Editing a minibinder against a Corynebacterium DUF5655 protein

The target was a DUF5655 domain-containing protein from Corynebacterium, with this sequence: MHPTEEDLAGFFGTHDTERHLYDVFAGRTLAGFPGTRVKVHRTQISFYHPRLFAAVWLPVRAVRGRPEAYVVVTFMLDRQLDSPRIVESVEPRPGRWTHHVLVSTPQEIDDELLGWVEQARQLADHG

The site lay across strands carrying Ala54, Ala55, Trp57, Thr74, Met76, Glu88, Val90, Thr98 and His100. The surrounding loops supplied Leu52, Val60, Pro92 and several arginines, including Arg93.

The starting design was a helical minibinder of 77 residues: MSAREQALEDLEILAKEFEQFRYIAEMVKSGKSDVDDLLFRVAMVRAMYRESGKGEVFERLSERFRRVAEYLRKLEQ

Predicted structure:
Amino acid sequence: MHPTEEDLAGFFGTHDTERHLYDVFAGRTLAGFPGTRVKVHRTQISFYHPRLFAAVWLPVRAVRGRPEAYVVVTFMLDRQLDSPRIVESVEPRPGRWTHHVLVSTPQEIDDELLGWVEQARQLADHG
Amino acid sequence: MSAREQALEDLEILAKEFEQFRYIAEMVKSGKSDVDDLLFRVAMVRAMYRESGKGEVFERLSERFRRVAEYLRKLEQ
Repeated sequence: MHPTEEDLAGFFGTHDTERHLYDVFAGRTLAGFPGTRVKVHRTQISFYHPRLFAAVWLPVRAVRGRPEAYVVVTFMLDRQLDSPRIVESVEPRPGRWTHHVLVSTPQEIDDELLGWVEQARQLADHG
Repeated sequence: MSAREQALEDLEILAKEFEQFRYIAEMVKSGKSDVDDLLFRVAMVRAMYRESGKGEVFERLSERFRRVAEYLRKLEQ
């Protein structure tokens, strides 16, 4: 299932830059991973195959040093990545690590990010 | 108070500051058991507010975050 325009308009409101970033990310992710289910929740857009492997969400407050307009891409792996692009990682249970990447330009939706998201999807298939 | 009742109380208090916990509370009340989804969401809220202007609020509620996460981890076991 994919979100309707009404779902996305409701989630993003007037955050047009963030909506565009989401559209680029989702477009590339869904093209690469057929069978991915996407659901719009109140505070995040979640990607499932069949388990949750990634989400896109909006910053709720300004944070010093961060771009004025950006989305956060979060994905779950069975290991902790070592990359300066990871602004935070958390292990909510043993062997499951969430990683958070800020995306403020379409160019940041690149092969590296999509490769991490693909690994997260592969974990969700098996795990 | 049971572990479930404690977790629901913690979630109710957390939800006053972090609306994302309302969804988590509803899933716990309904008995739905997608623990990875719930823990993913707890981790997202922690990341969302860790460096924000709500750092003091986050610290005051950090034990409640821990207890909720612990409870959710036990649901899978």

Its third helix made most of the contacts, with help from the second and fourth. Each variant was built on the best design so far, the incumbent, and compared with it. Every structure here was computed, and every gain, loss or tie was an estimate rather than a measurement.

The first variant changed binder leucine 39 to alanine, in the third helix, where the leucine had rested against target Pro92 and Arg93. Predicted affinity was much higher, and this became the incumbent. Alanine kept both contacts, while binder Val35 now reached target Arg93 and binder Asp36 met target Met76 and Arg96. Some contacts elsewhere lapsed, but the smaller side chain probably let this end of the helix settle better against the target.

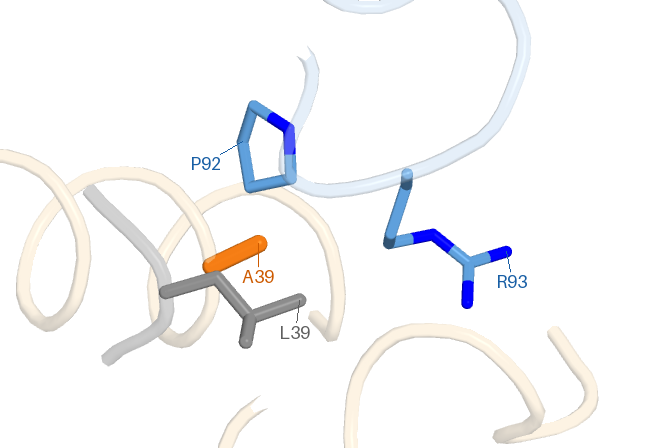
Binder leucine 39 to alanine beside target Pro92 and Arg93, with the old side chain gray, the new one orange and target residues blue. The close-ups each come from a single predicted structure, whose polar contacts are dashed; only those that persist from model to model count as bonds in the text.

Further along that helix, binder serine 52, which touched target Val60, went to alanine. The modelled interface deteriorated, and serine stayed. Ala52 made a backbone hydrogen bond to target Arg61, but the distant salt bridge between binder Asp36 and target Arg51 was lost. Removing the hydroxyl may have altered how the helix sat, though the local contacts gave no clear explanation.

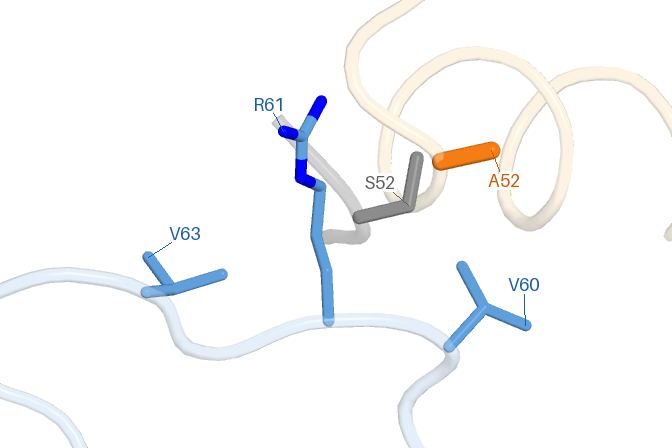
Binder serine 52 to alanine, with target Val60, Arg61 and Val63.

Next came binder methionine 44 to tryptophan together with lysine 54 to tryptophan. The methionine, midway along the third helix, lay against target Gln44, Ala55 and Trp57, whereas the lysine sat in a loop without a lasting partner. Predicted affinity was far lower, and the pair was discarded. The binder could no longer be placed reliably. A rigid indole may not have fitted where flexible methionine had, but either edit could have been responsible.

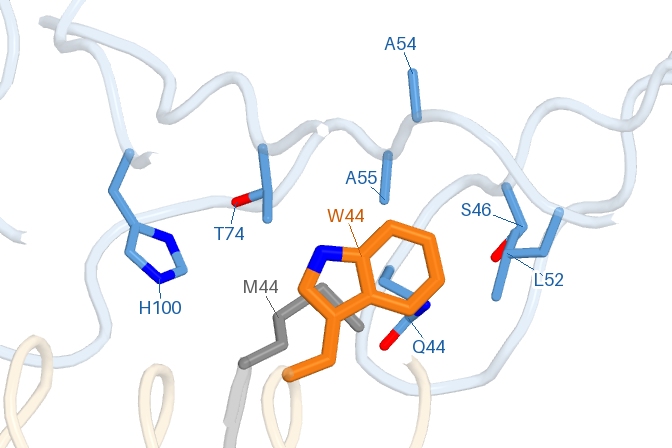
Binder methionine 44 to tryptophan, among target residues including Gln44, Ala55 and Thr74.

In the second helix, changing binder tyrosine 23 to phenylalanine took the hydroxyl off a residue that only grazed target His41. Predicted affinity was essentially unchanged, so the incumbent remained. Phe23 had no persistent target contact, and binder Glu51 lost its hydrogen bond to target Tyr70. The Tyr23 hydroxyl apparently contributed little.

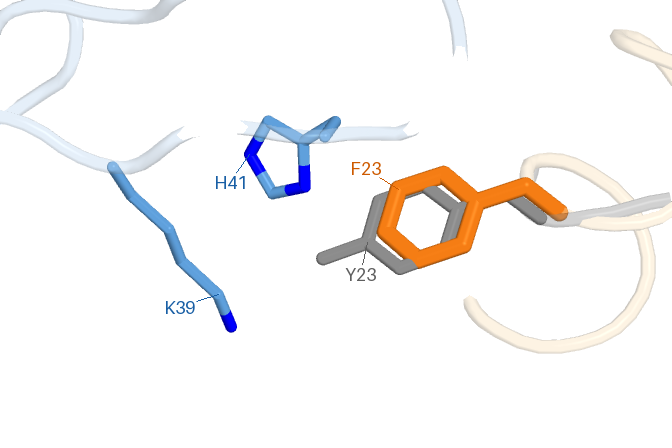
Binder tyrosine 23 to phenylalanine, near target Lys39 and His41.

Binder glutamate 51 to aspartate shortened a third-helix side chain that leaned on target Trp57, formed a salt bridge with Arg66 and hydrogen-bonded to Tyr70. The modelled interface held about level, and the edit was not kept. Aspartate gave up those interactions and merely brushed target Arg61 and Val63. Perhaps they were worth little overall, as is common when water competes for polar groups.

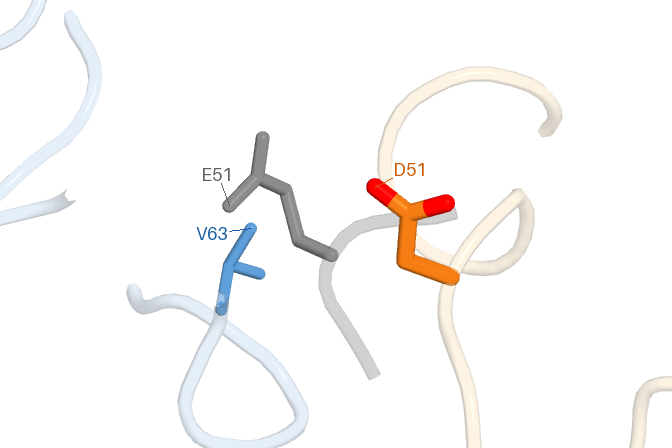
Binder glutamate 51 to aspartate near target Val63, with the old binder superimposed on the new pose.

Another variant combined binder glutamine 20 to proline, in the second helix, with aspartate 34 to asparagine, in the loop before the third. The glutamine had touched target Thr43, and the aspartate had formed a salt bridge with target Arg51. The modelled interface improved, and both edits were carried forward. Pro20 still touched Thr43, Asn34 lay against Arg51 without the charge pairing, and binder Asp37 gained a hydrogen bond to the backbone of target Leu52. Proline might have restrained the backbone usefully, or asparagine might have eased repulsion near binder Asp36 and Asp37, but neither was tested alone.

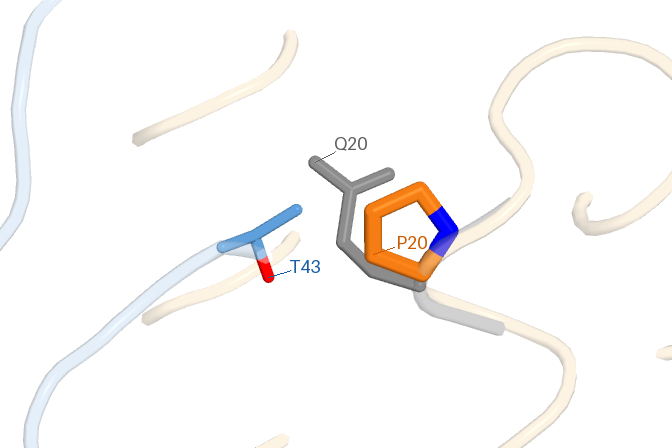
Binder glutamine 20 to proline, beside target Thr43.

Binder methionine 48 to alanine trimmed a third-helix residue that stretched across target Thr43, Gln44 and Trp57. This gave lower predicted affinity, and methionine was retained. Alanine reached only Trp57, and binder Glu51 lost its contact with that ring. The long, flexible side chain seemed to cover surface that a methyl group could not.

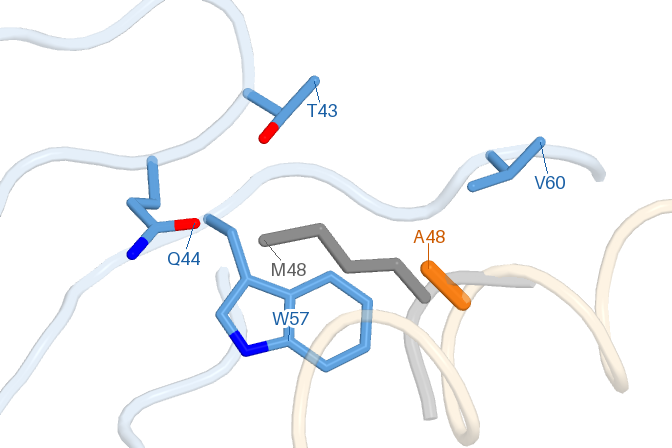
Binder methionine 48 to alanine, with target Thr43, Gln44, Trp57 and Val60.

Binder valine 35 to glutamate and leucine 72 to tryptophan were then made together. Both old residues met target Arg93, the valine by packing from the third helix and the leucine through a backbone hydrogen bond from the fourth. The modelled interface deteriorated sharply, leaving the incumbent in place. Glu35 touched Arg93 without forming a salt bridge, Trp72 had no lasting target contact, and binder Asn34 came away from target Arg51. Extra negative charge or the bulky ring could each have disturbed the fit around Arg93.

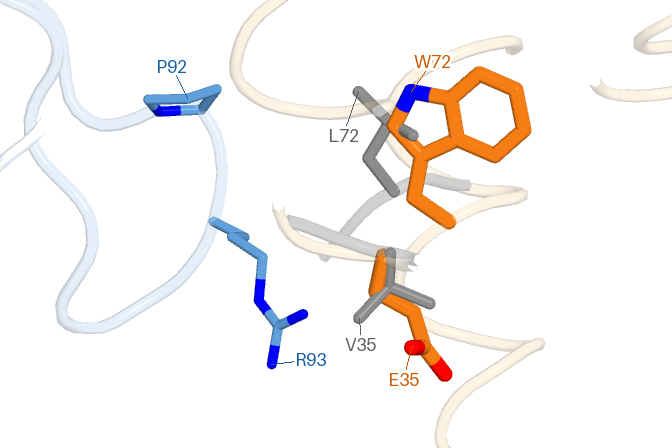
Binder leucine 72 to tryptophan and valine 35 to glutamate, with target Pro92 and Arg93.

In the fourth helix, binder arginine 73, lying against target Pro94, was changed to histidine. There was no appreciable change in predicted affinity, and the edit was set aside. Histidine still met Pro94, suggesting that this contact needed neither arginine's length nor its charge.

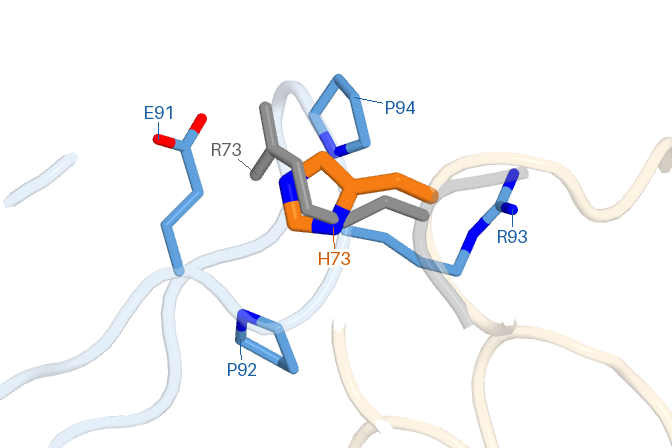
Binder arginine 73 to histidine, alongside target Glu91, Pro92, Arg93 and Pro94.

The next pairing was binder phenylalanine 18 to tyrosine and alanine 43 to isoleucine. The phenylalanine touched target Val60 from a loop, and the alanine faced target Pro92 and Thr98 from the third helix. Predicted affinity came out about even, and neither edit was adopted. Tyr18 lost steady contact, while Ile43 kept alanine's partners and added target Val90. Both edits may have been harmless, or a gain may have offset a loss.

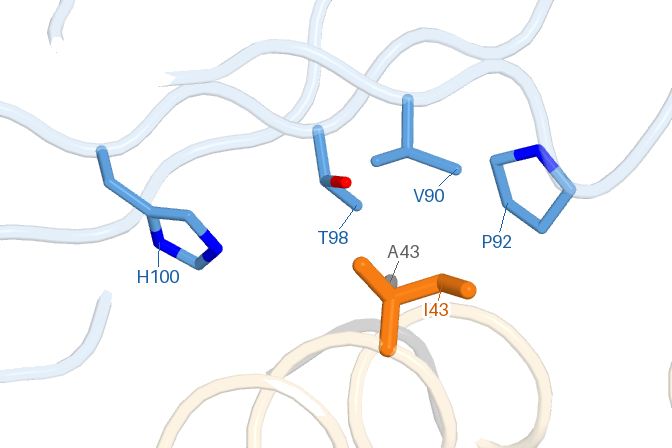
Binder alanine 43 to isoleucine, facing target Val90, Pro92, Thr98 and His100.

Binder alanine 39 to leucine was combined with alanine 43 to leucine, one helical turn away. Both alanines touched target Pro92, with the former also meeting Arg93 and the latter Thr98. The result was a much lower predicted affinity, and the alanines stayed. No dependable arrangement of the complex emerged. Restoring Leu39 undid an earlier large gain, so crowding near Pro92 was plausible, but the part played by Leu43 remained unknown.

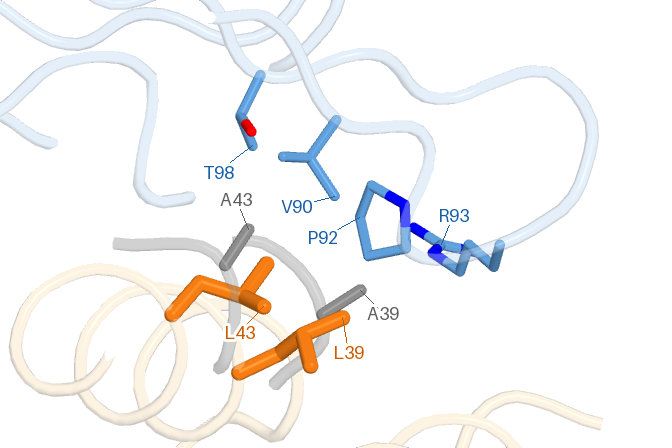
Binder alanine 43 to leucine and alanine 39 to leucine, with target Val90, Pro92, Arg93 and Thr98.

A further variant returned binder proline 20 to glutamine and changed alanine 47 to leucine. The proline touched target Thr43, and the alanine sat against target Trp57 and His100 from the third helix. The modelled interface deteriorated, and both edits were dropped. Gln20 still met Thr43, while Leu47 added contacts with target Val87 and Glu88, including a backbone hydrogen bond to the latter. However, the binder shifted and lost contacts with target Arg51, Val60 and Arg96. Leucine may have levered the helix aside, although losing the proline could also have mattered.

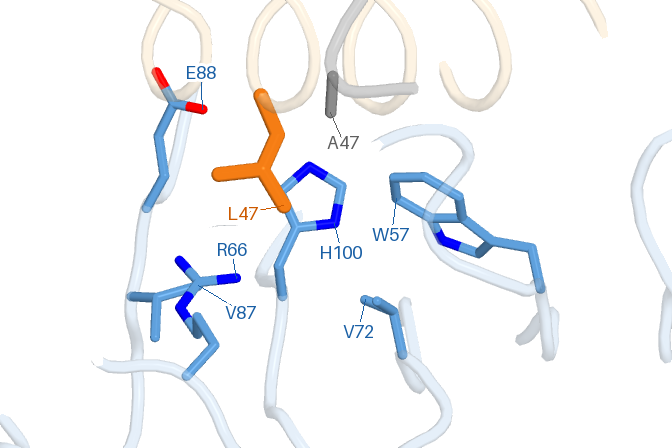
Binder alanine 47 to leucine, among target residues including Trp57, Val87, Glu88 and His100.

Binder alanine 47 to valine was tried alone, at the same spot against target Trp57 and His100. Predicted affinity hardly moved, so alanine remained. Valine kept both partners and reached target Glu88, with contacts traded elsewhere. There appeared to be room for a small branched side chain, but no net reward.

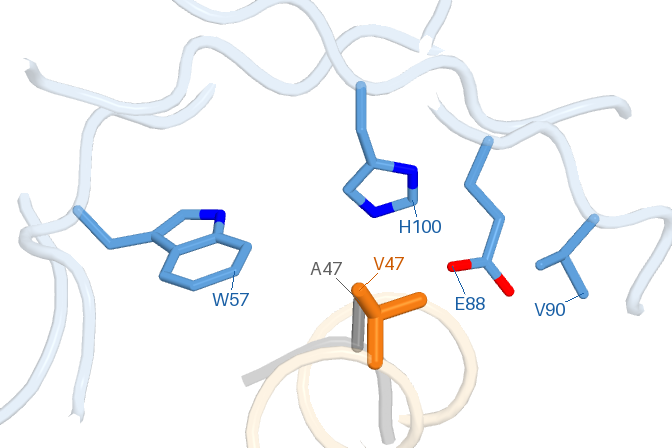
Binder alanine 47 to valine, with target Trp57, Glu88, Val90 and His100.

Binder alanine 43 to glycine came with arginine 73 to alanine. The old alanine touched target Pro92 and Thr98, and the arginine touched target Pro94. Predicted affinity was higher, making this the incumbent. Gly43 only skimmed the target and Ala73 still met Pro94, but binder Val42 and Arg46 now reached target Pro92 and Val90, respectively, and binder Ser52 gained a backbone hydrogen bond to target Arg61. Glycine usually costs helix stability, yet here it may have let its neighbours approach more closely. Its effect could not be separated from that of removing the arginine.

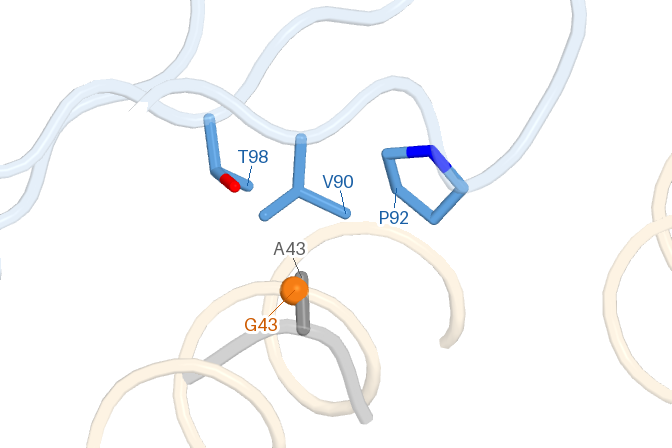
Binder alanine 43 to glycine, opposite target Val90, Pro92 and Thr98.

Within the third helix, binder alanine 47 to serine was paired with tyrosine 49 to phenylalanine. The alanine still lay against target Trp57 and His100, while the tyrosine had no regular partner. The modelled interface was neither clearly better nor worse, and the incumbent stood. Ser47 hydrogen-bonded to target Glu88 and His100 but left Trp57, and Phe49 remained unengaged. The new bonds may only have repaid the lost packing and the cost of taking a hydroxyl out of water.

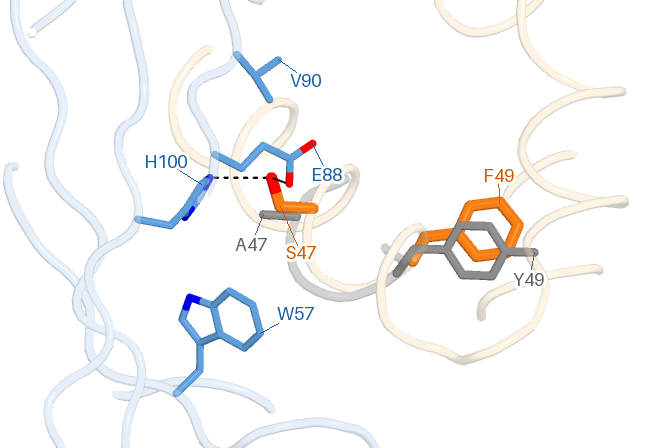
Binder alanine 47 to serine and tyrosine 49 to phenylalanine, with target Trp57, Glu88, Val90 and His100.

Binder glycine 43 to glutamine was made alongside alanine 69 to tyrosine. The glycine lightly touched target Val90, Pro92, Thr98 and His100, and the alanine just reached Pro92 from the fourth helix. The modelled interface deteriorated greatly, and neither edit was kept. Gln43 pressed against the residues glycine had skimmed and hydrogen-bonded to His100, while Tyr69 settled on Pro92. Meanwhile binder Val42 lost target Pro92, and binder Met44 lost target Thr74. Either larger side chain may have gained its contacts by displacing more useful ones.

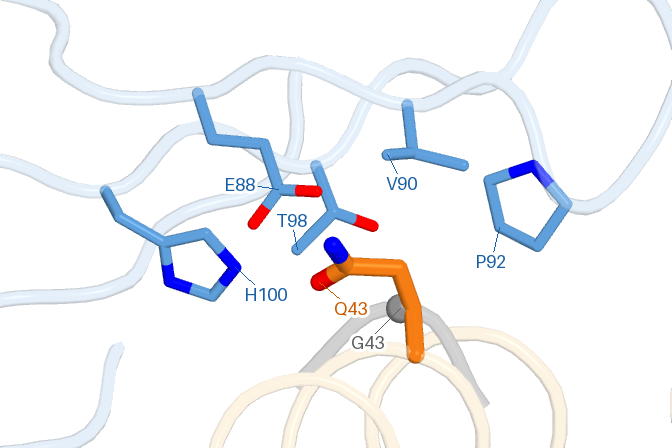
Binder glycine 43 to glutamine, with target Glu88, Val90, Pro92, Thr98 and His100.

The best design overall therefore carried glutamine 20 to proline, aspartate 34 to asparagine, leucine 39 to alanine, alanine 43 to glycine and arginine 73 to alanine. Its predicted affinity was much higher than at the start, and its interface was modelled with confidence. Its sequence was: MSAREQALEDLEILAKEFEPFRYIAEMVKSGKSNVDDLAFRVGMVRAMYRESGKGEVFERLSERFRRVAEYLAKLEQ

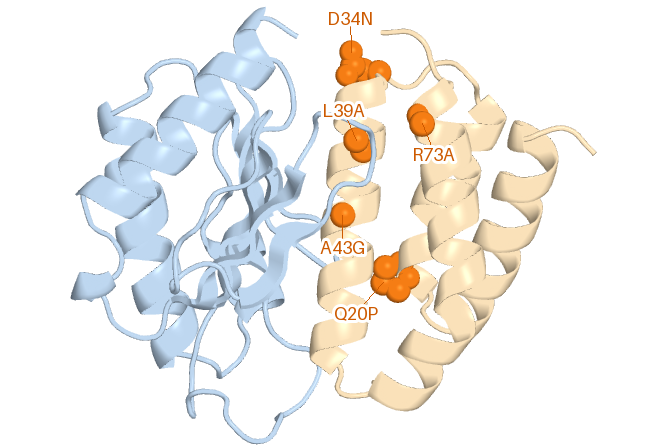
The whole final complex, with the target pale blue, the binder pale orange and side chains that differ from the start as orange spheres.

Taken together, the predictions favored a helix laying large hydrophobic side chains across the target's strands. Binder Phe40 covered target residues 52 to 55 and 74 to 76, though it was never edited, and binder Met44 and Met48 both met target Trp57. Of these, only Met48 had its value shown by a single edit. Serine was preferred to alanine at binder position 52. Around this core, binder Glu19, Asp36 and Arg50 paired with target Arg42, Arg96 and Glu88, respectively. Those salt bridges went untested, while the ones from binder positions 34 and 51 appeared dispensable.

Facing target Pro92, the predictions favored small residues, most clearly alanine at binder position 39. Glycine at 43 was favored only as part of a pair, and isoleucine there was tolerated in another pair, so size alone was not the rule. Position 47 accepted alanine, valine or serine. The things to avoid were leucine at 39, alanine at 48 or 52, and the combinations that brought tryptophan to 44 or 72, leucine to 43 or 47, or glutamine to 43 with tyrosine at 69. Extra contacts at an edited residue did not by themselves raise predicted affinity, and the seating of the whole helix seemed to matter more.